# Designing a minibinder for a Chloroflexota transcriptional repressor

Our target is a transcriptional repressor from a Chloroflexota bacterium.

The target sequence, which may cover just one domain: METEKGYQKLDGESRRTAERLLRRLREAGHSSTRPRRAVVQVLACAKSCLSPAEILTRGQAFHPPLGLVTVYRTLDVLSDLRLVRKVHLPNGCHSYALAECPHGHHVICQRCHQVTEFEGCDLDLSAMLQRVRKQTGYEVREHRLELFGVCPRCQQAEAHETDFIRRPSSAGKKDGRSQDS

The starting binder sequence: SKENKKRLLKLVKKFFDDKYYKLAVKFIELIKNEEDNEEQDKILRELERYIIKYFGQEAFDLFMELIFVSDDDEFEELFERFRRILERKRRRQ

Computed backbone of the complex, before any changes:
């Protein structure tokens, strides 16, 4: 009963999160079966959004018989209880994260669709939110920050493509066109 | 809901080859049990392979979400997206 070596042992915060989620499920009338626990444990440990396939793969280290049906069923129950949220990817697919995650900060690669969370952001959100309040009159109650760009791996591939394309000198469709102005 | 599943299967019947429509019907019946099992997994893998090959990954994700989603408004949104993908891919035929 020591540790789950395939998965890092749950730290105290992740363990408390998993217990809280399981309690919420039980209070809503949903049993805490072993497959469902595995899904909850994966979500409690996650530091980023996960696709259902990723949840399955990680969950199978907690409960090898875990199947994709249980993953989707559990995500629907958690979503109904507003314990998870969907993150819409550019390709139309969804990833999932705990709704209570205080850092809804993600950057999504527009080429490979990799989702990377970032934290420790020293954003001056108070000033931005104050400007939004003055401009719109809204009382802002929550925010999410999703950025879109190109991950380092795809930047490498893009630089390789740019070198190849530059040889034909196909005229500055890229950026050199609007130089001086 | 049972009505939403009927709507999903009617849409599937329109666009899937008959073999795979029947597999979808069987799959939805089998998952009424709450436990994962080998028969479910086998049928699911065959459906997954078919759907991804002919309609794409997004279509498979939507198919699975539509089966399990309980919120009616969310169902309608997903259903319309799924229908549009199926129509687009089959128009070439």
């Amino acid at each position: 009963m020591e540790t789950e070596k395939g998965y890092q042992k749950l730290d105290g915060e992740s363990r408390r999160t998993a217990e809280r989620l399981l309690r919420r499920l039980r209070e809503a009338g949903h049993s805490s079966t072993r497959p469902r626990r595995a899904v909850v444990q994966v979500l409690a440990c996650a530091k980023s959004c996960l696709s259902p396939a990723e949840i399955l793969t990680r969950g199978q280290a907690f409960h090898p018989p875990l199947g994709l049906v249980t993953v989707y069923r559990t995500l629907d129950v958690l979503s109904d209880l507003r314990l998870v949220r969907k993150v819409h990817l550019p390709n139309g697919c969804h990833s999932y994260a705990l709704a209570e995650c205080p850092h809804g900060h993600h950057v999504i690669c527009q080429r490979c669709h990799q989702v990377t969370e970032f934290e420790g952001c020293d954003l001056d959100l108070s000033a931005m939110l104050q400007r939004v309040r003055k401009q719109t009159g809204y009382e802002v109650r929550e925010h999410r920050l999703e950025l879109f760009g190109v991950c380092p791996r795809c930047q490498q591939a893009e630089a390789h493509e740019t070198d190849f394309i530059r040889r034909p000198s196909s005229a500055g469709k890229k950026d050199g066109r609007s130089q001086d102005s | 809901s049972k009505e939403n599943k009927k709507r999903l299967l009617k849409l599937v019947k329109k666009f899937f080859d008959d073999k795979y429509y029947k597999l979808a019907v069987k799959f939805i019946e089998l998952i009424k049990n709450e436990e994962d099992n080998e028969e479910q997994d086998k049928i699911l893998r065959e459906l997954e392979r078919y759907i991804i090959k002919y309609f794409g990954q997004e279509a498979f994700d939507l198919f699975m979400e539509l089966i399990f989603v309980s919120d009616d408004d969310e169902f309608e949104e997903l259903f319309e997206r799924f229908r549009r993908i199926l129509e687009r891919k089959r128009r070439r035929q």

Every structure and binding effect we discuss is inferred by computation, and none has been measured.

## 1. Ile31Leu/Gln40Ile

We begin with the starting binder as our parent. Its Ile31, in helix 2, rests against target Val69 and hydrogen-bonds through its backbone to target Arg73. Gln40, in helix 3, only grazes that valine.

The predicted effect is negative, so the parent stays. Leu31 keeps the old contacts, and Ile40 now presses on the valine. But binder Asp36 loses its hydrogen bonds to the backbone of target Gly67 and Thr70. Perhaps the new packing displaces the Asp36 loop, though we can't say which mutation is responsible.

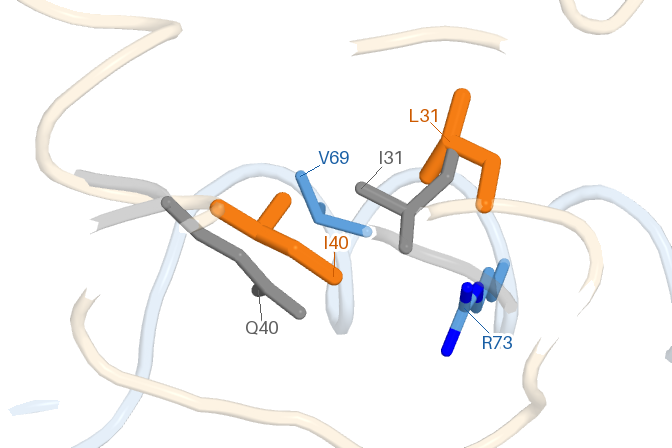
Ile31Leu/Gln40Ile beside target Val69 and Arg73, with old side chains in gray, new ones in orange and target residues in blue. Dashes in these pictures mark polar contacts in a single prediction; the text counts only contacts that most of the models share.

## 2. Glu34Leu

Next, consider binder Glu34, a loop residue whose backbone hydrogen-bonds to target Arg73.

Leucine here is predicted to be harmless, but it offers no gain and we keep the parent. Leu34 lies against the arginine in place of the hydrogen bond. An arginine has a hydrocarbon stem that can accept such packing, so this may be an even trade.

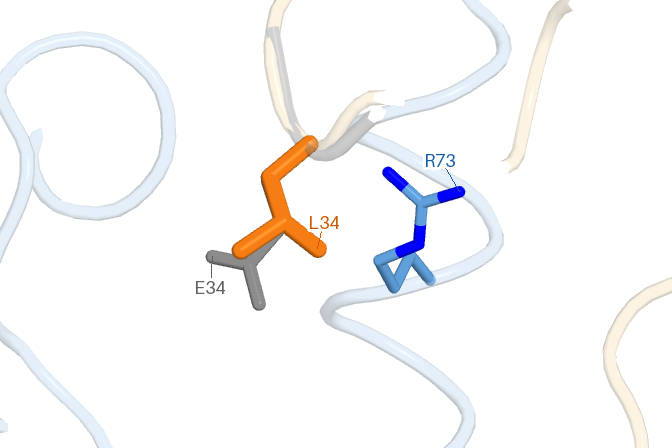
Glu34Leu with target Arg73.

## 3. Arg81Lys

In the binder's helix 5, Arg81 donates a hydrogen bond to the backbone of target Gly92. What if we make it lysine?

Predicted affinity is essentially unchanged, and the arginine stays. Lys81 preserves the positive charge but finds no lasting partner on the target, which suggests that the original bond contributes little.

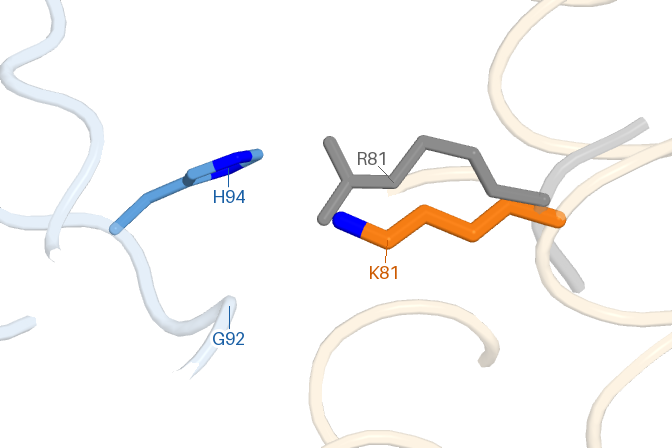
Arg81Lys near target Gly92 and His94.

## 4. Asp41Lys/Val69Lys

Now we introduce lysines at two sites. Binder Asp41, in helix 3, just brushes target Gly67. The binder's own Val69, in the loop after helix 4, makes only glancing contact with target Asp76.

This pair is expected to enhance affinity, and it becomes our new parent. Lys41 hydrogen-bonds to the backbone of target Pro65, while Lys69 forms a salt bridge with Asp76. Elsewhere, binder Glu58 leaves target Gly92, and binder Glu74 loses its salt bridge to target Lys86. Long, positive side chains plausibly reach oxygens that the shorter residues could not use, but this variant doesn't separate their contributions.

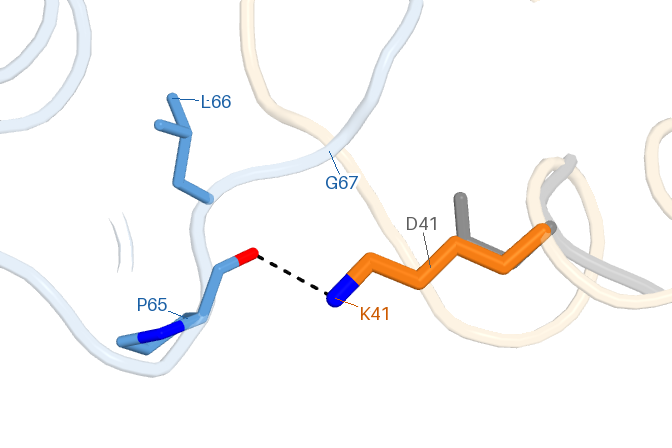
Asp41Lys alongside target Pro65, Leu66 and Gly67.

## 5. Met64Phe/Glu65Met

Let's move to helix 4, where binder Met64 and Glu65 both lean on target Tyr72. The glutamate also makes a salt bridge with target Lys86 and a hydrogen bond to target His94.

The variant is predicted to destabilize the complex severely, so we set it aside. Notice that the packing actually spreads: Phe64 touches target Leu68, Val69 and Tyr72, and Met65 lies against Tyr72, Lys86 and His94. Yet the glutamate's polar bonds are gone, as is the hydrogen bond from binder Ser70 to target Asp76. Covering polar groups without bonding to them may be costly, and the phenylalanine may also crowd the interface.

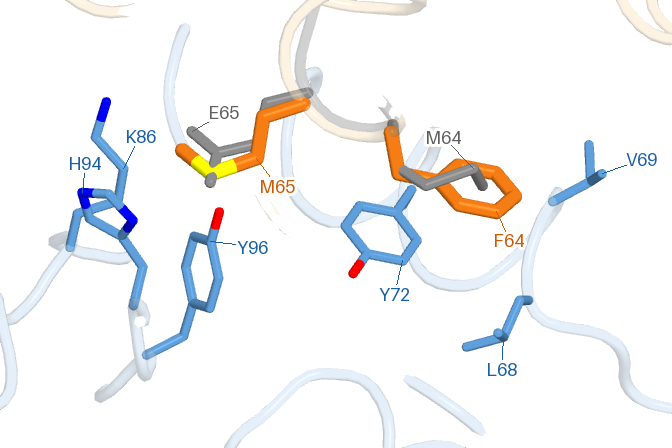
Met64Phe/Glu65Met among target Leu68, Val69, Tyr72, Lys86, His94 and Tyr96.

## 6. Phe68Thr

One turn along the same helix, binder Phe68 sits against target Val69, Tyr72 and Arg73. We replace its ring with a small, polar threonine.

The predicted effect is neutral, and the parent stands. Thr68 still meets the tyrosine and arginine but no longer reaches the valine. Meanwhile, binder Met64 picks up target Leu68 and Val69, which may compensate. Binder Asp36 also gives up its bond to the target's Thr70 backbone, with no evident net cost.

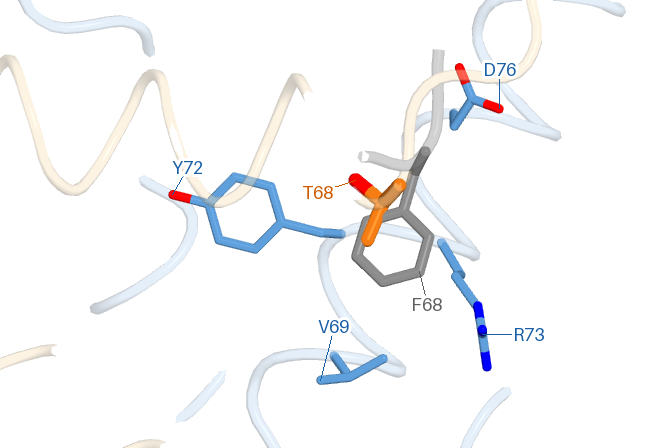
Phe68Thr with target Val69, Tyr72, Arg73 and Asp76.

## 7. Ile31Thr/Lys69Ser

Here we return to binder Ile31, which contacts target Val69 and Arg73. We also shorten binder Lys69, the salt-bridge partner of target Asp76.

Together, these are expected neither to help nor to hurt, so we adopt neither. Thr31, branched like isoleucine, retains both the packing and the backbone bond. Ser69 hardly reaches Asp76, but binder Glu74 recovers its bridge to target Lys86. One ion pair may be standing in for another.

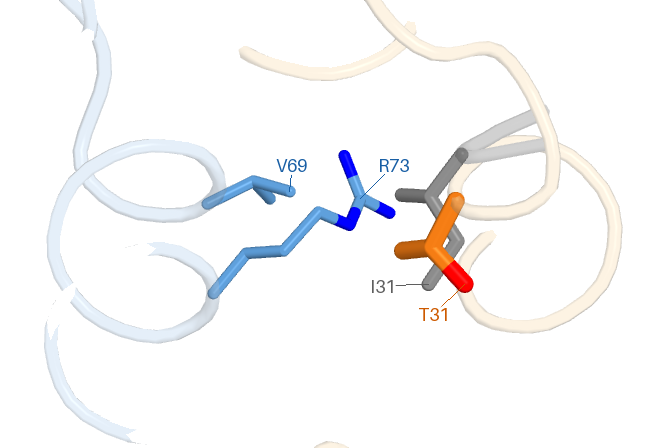
Ile31Thr next to target Val69 and Arg73.

## 8. Ile31Thr/Lys69Val

Take the same threonine in place of Ile31, facing target Val69 and Arg73. This time, binder Lys69, paired with target Asp76, reverts to its original valine.

Again the predicted effect is negligible, and our parent is unchanged. Thr31 holds its contacts, the Asp76 bridge disappears, and the Glu74 bridge returns. So Lys69 looks dispensable, at least alongside Thr31. That hints that Lys41 supplied more of the earlier gain, although we haven't tested it alone.

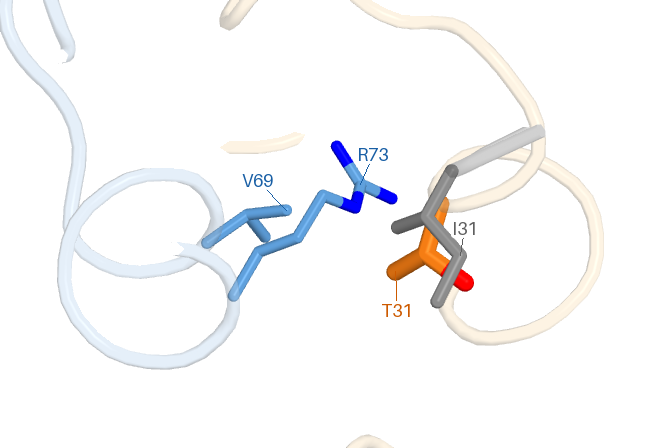
Ile31Thr in this variant, with target Val69 and Arg73.

## 9. Gln40Phe/Phe60Leu

Now we add a ring in one place and remove one in another. Binder Gln40 skims target Val69, while Phe60, in helix 4, nestles against target Leu68.

The predicted effect is strongly negative, and we keep the parent. No reliable binding arrangement emerges, so we have no new contacts to interpret. Bulk at position 40 could obstruct the approach, or the smaller Leu60 could weaken the packing, but both ideas are speculation.

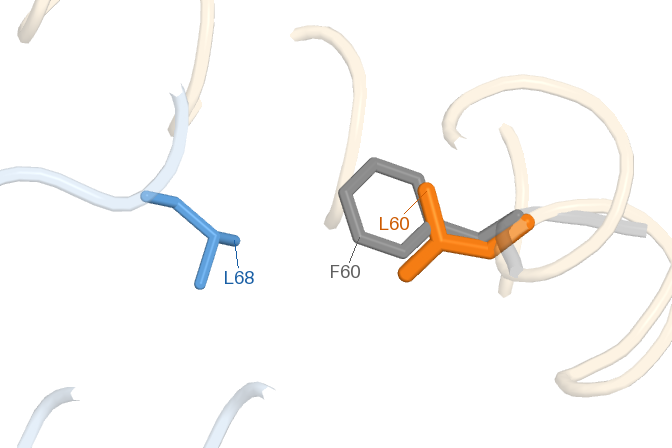
Phe60Leu near target Leu68, with the variant superimposed on the parent's pose.

## 10. Gln57Ala

Binder Gln57, early in helix 4, has no persistent contact with the target. We trim it to alanine.

This is predicted to be helpful, and we carry it forward with both lysines. Ala57 itself only grazes target Cys93, so look at its neighbors. Binder Glu58 settles back against target Gly92, and binder Asp61 now hydrogen-bonds to target Tyr72 and touches Cys93. A small, helix-favoring residue probably lets this end of the helix sit closer to the target's strand.

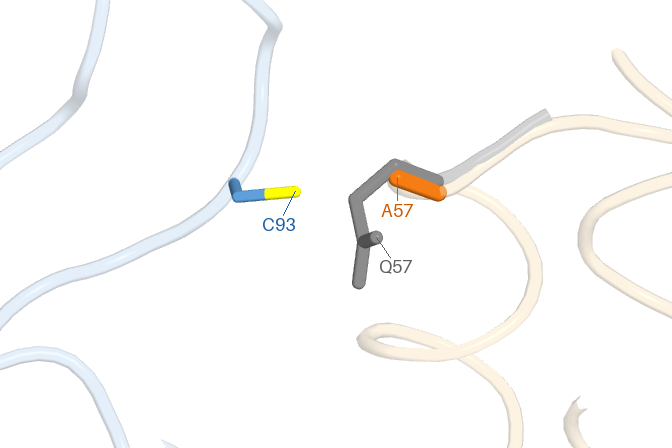
Gln57Ala beside target Cys93.

## 11. Gln40Phe/Lys41Phe

Back in helix 3, binder Gln40 lightly touches target Val69, and Lys41 bonds to the backbone of target Pro65. Both become phenylalanine.

This pair is expected to hurt badly, and the parent remains. Both rings find target Leu68, and Phe40 also contacts the valine, but the binder shifts. The Pro65 bond is lost, binder Phe27 leaves the valine, and binder Asp36 loses its bonds to the backbone of target Gly67 and Thr70. A new salt bridge from binder Glu34 to target Arg73 apparently can't compensate.

Every variant with a hydrophobic residue at position 40 has fared poorly. That suggests limited room there, though a second mutation was always present.

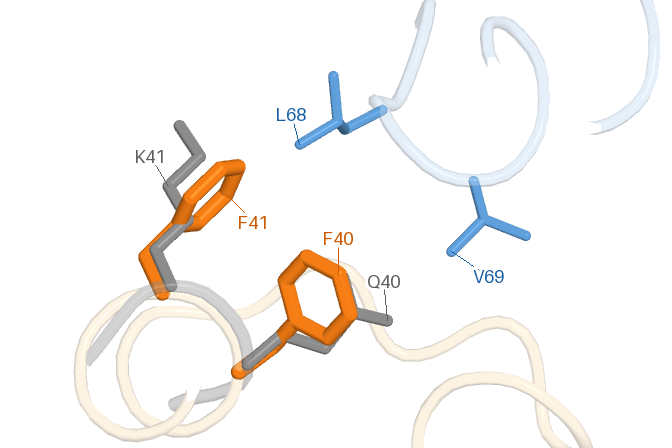
Gln40Phe/Lys41Phe with target Leu68 and Val69, with the parent superimposed on the variant's pose.

## 12. Glu34Met/Phe68Leu

In the current parent, binder Glu34 only brushes target Arg73. We mutate it together with binder Phe68, which lies against target Val69, Tyr72 and Arg73.

The combination is expected to reduce affinity, so we leave it behind. Met34 remains marginal, and the binder's new Leu68 keeps the ring's partners. Binder Gln40 and Met64 even gain contact with the valine. These contacts don't explain the loss, and size alone is unconvincing, since an earlier parent tolerated threonine at position 68.

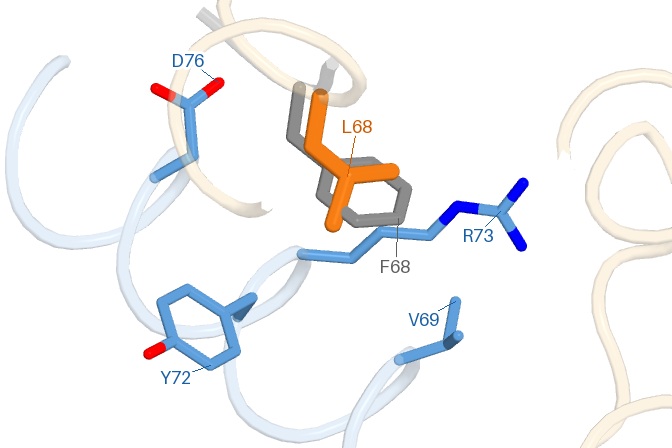
Phe68Leu against target Val69, Tyr72, Arg73 and Asp76.

## 13. Asp36Tyr

We have met binder Asp36 several times, so let's mutate it directly. From its loop, it tucks against target Leu66 and Gly67, and it hydrogen-bonds to the backbone of Gly67 and to both the backbone and side chain of Thr70.

Tyrosine is predicted to be harmful, and the aspartate stays. Tyr36 loses that network and merely skims target Pro65, although binder Glu65 gains a hydrogen bond to target Tyr96. A compact carboxylate is well suited to capping the exposed backbone amides at the start of a helix. The tyrosine is probably too long and bulky to do that job.

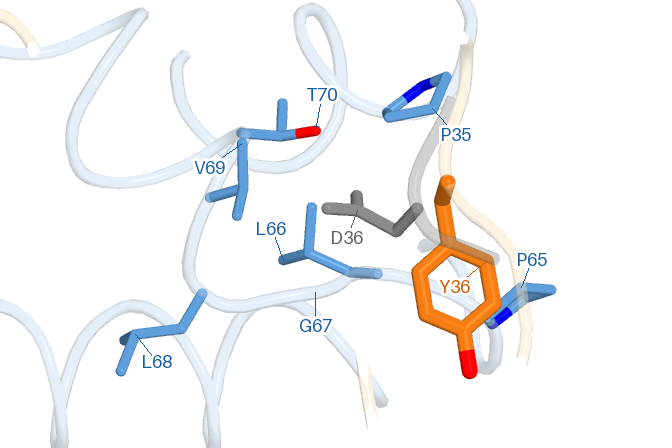
Asp36Tyr near target Pro35 and the stretch from Pro65 to Thr70.

## 14. Glu34Leu/Phe68Leu

Now we put leucine at both binder Glu34, which grazes target Arg73, and binder Phe68, which covers target Val69, Tyr72 and Arg73.

The predicted effect is negative, so the parent holds. Leu34 rests on the arginine, and the leucine at position 68 keeps the old partners. Because Glu34Leu alone was neutral in the starting binder, suspicion falls on Phe68Leu. Its shape might fit poorly, but the contacts don't show why, and we never see it in isolation.

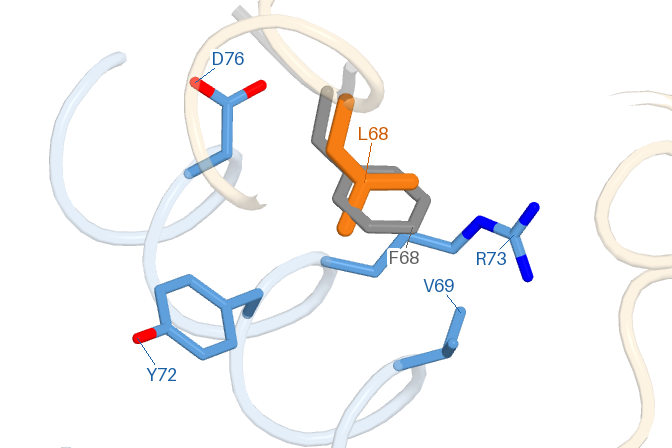
Phe68Leu in this variant, with target Val69, Tyr72, Arg73 and Asp76.

## 15. Glu65Gln

Binder Glu65 rests on target Tyr72, pairs with target Lys86 and hydrogen-bonds to target His94. Glutamine has nearly the same shape, without the charge.

The mutation is predicted to be harmless, with no advantage over the parent. Gln65 keeps the tyrosine contact and hydrogen-bonds to both Lys86 and His94. Set beside the methionine variant, this suggests that hydrogen bonding matters more here than charge.

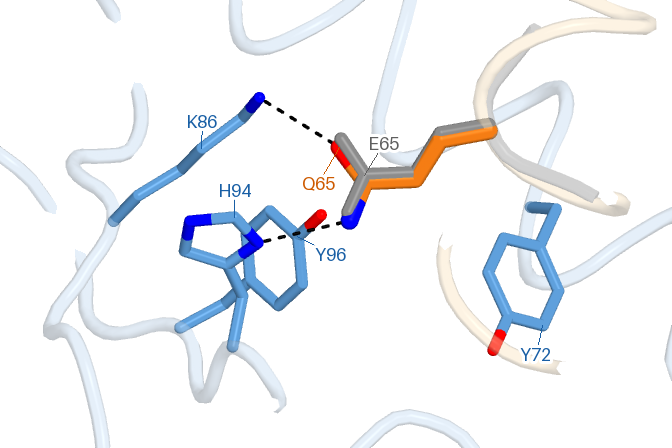
Glu65Gln among target Tyr72, Lys86, His94 and Tyr96.

## What this target wants

Our best design carries Asp41Lys/Gln57Ala/Val69Lys. It is predicted to bind far better than the starting binder, with a confidently modelled interface.

Its sequence: SKENKKRLLKLVKKFFDDKYYKLAVKFIELIKNEEDNEEQKKILRELERYIIKYFGAEAFDLFMELIFKSDDDEFEELFERFRRILERKRRRQ

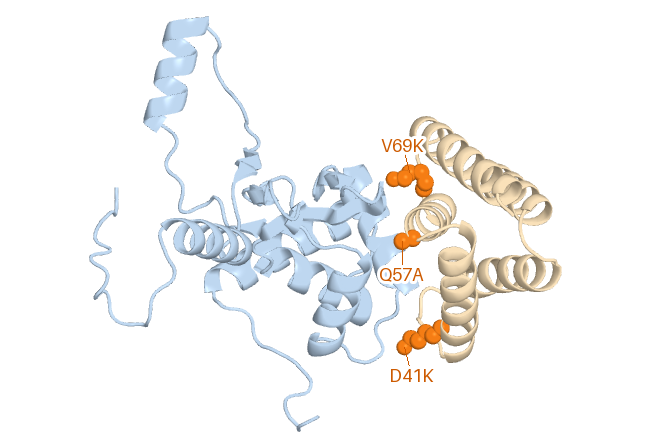
The final complex, with the target in pale blue, the binder in pale orange and the side chains that differ from the start as orange spheres.

So what do the predictions favor? They favor a hydrophobic center, with binder Phe27 and Ile31 on target Val69, Leu44 and Phe60 on target Leu68, and Met64 and Phe68 on target Tyr72. Threonine appears tolerable at binder position 31 or 68.

Around that center, they favor well-placed polar groups. Binder Asp36 caps the target helix at Gly67 and Thr70, Lys41 reaches the target's Pro65 backbone, and Ser70 bonds to target Asp76 and Asp80. Binder position 65 suits a hydrogen-bonding partner for target Lys86 and His94, whether charged or neutral. A small residue at 57 seems to let binder Asp61 engage the target, while positions 69 and 81 look more forgiving.

The predictions argue against tyrosine at binder position 36. With less certainty, because these mutations came in pairs, they also discourage large hydrophobic residues at 40 and 41, leucine at 60 or 68, and the Phe64/Met65 combination. On this target, extra packing is not expected to pay if it costs the surrounding hydrogen bonds.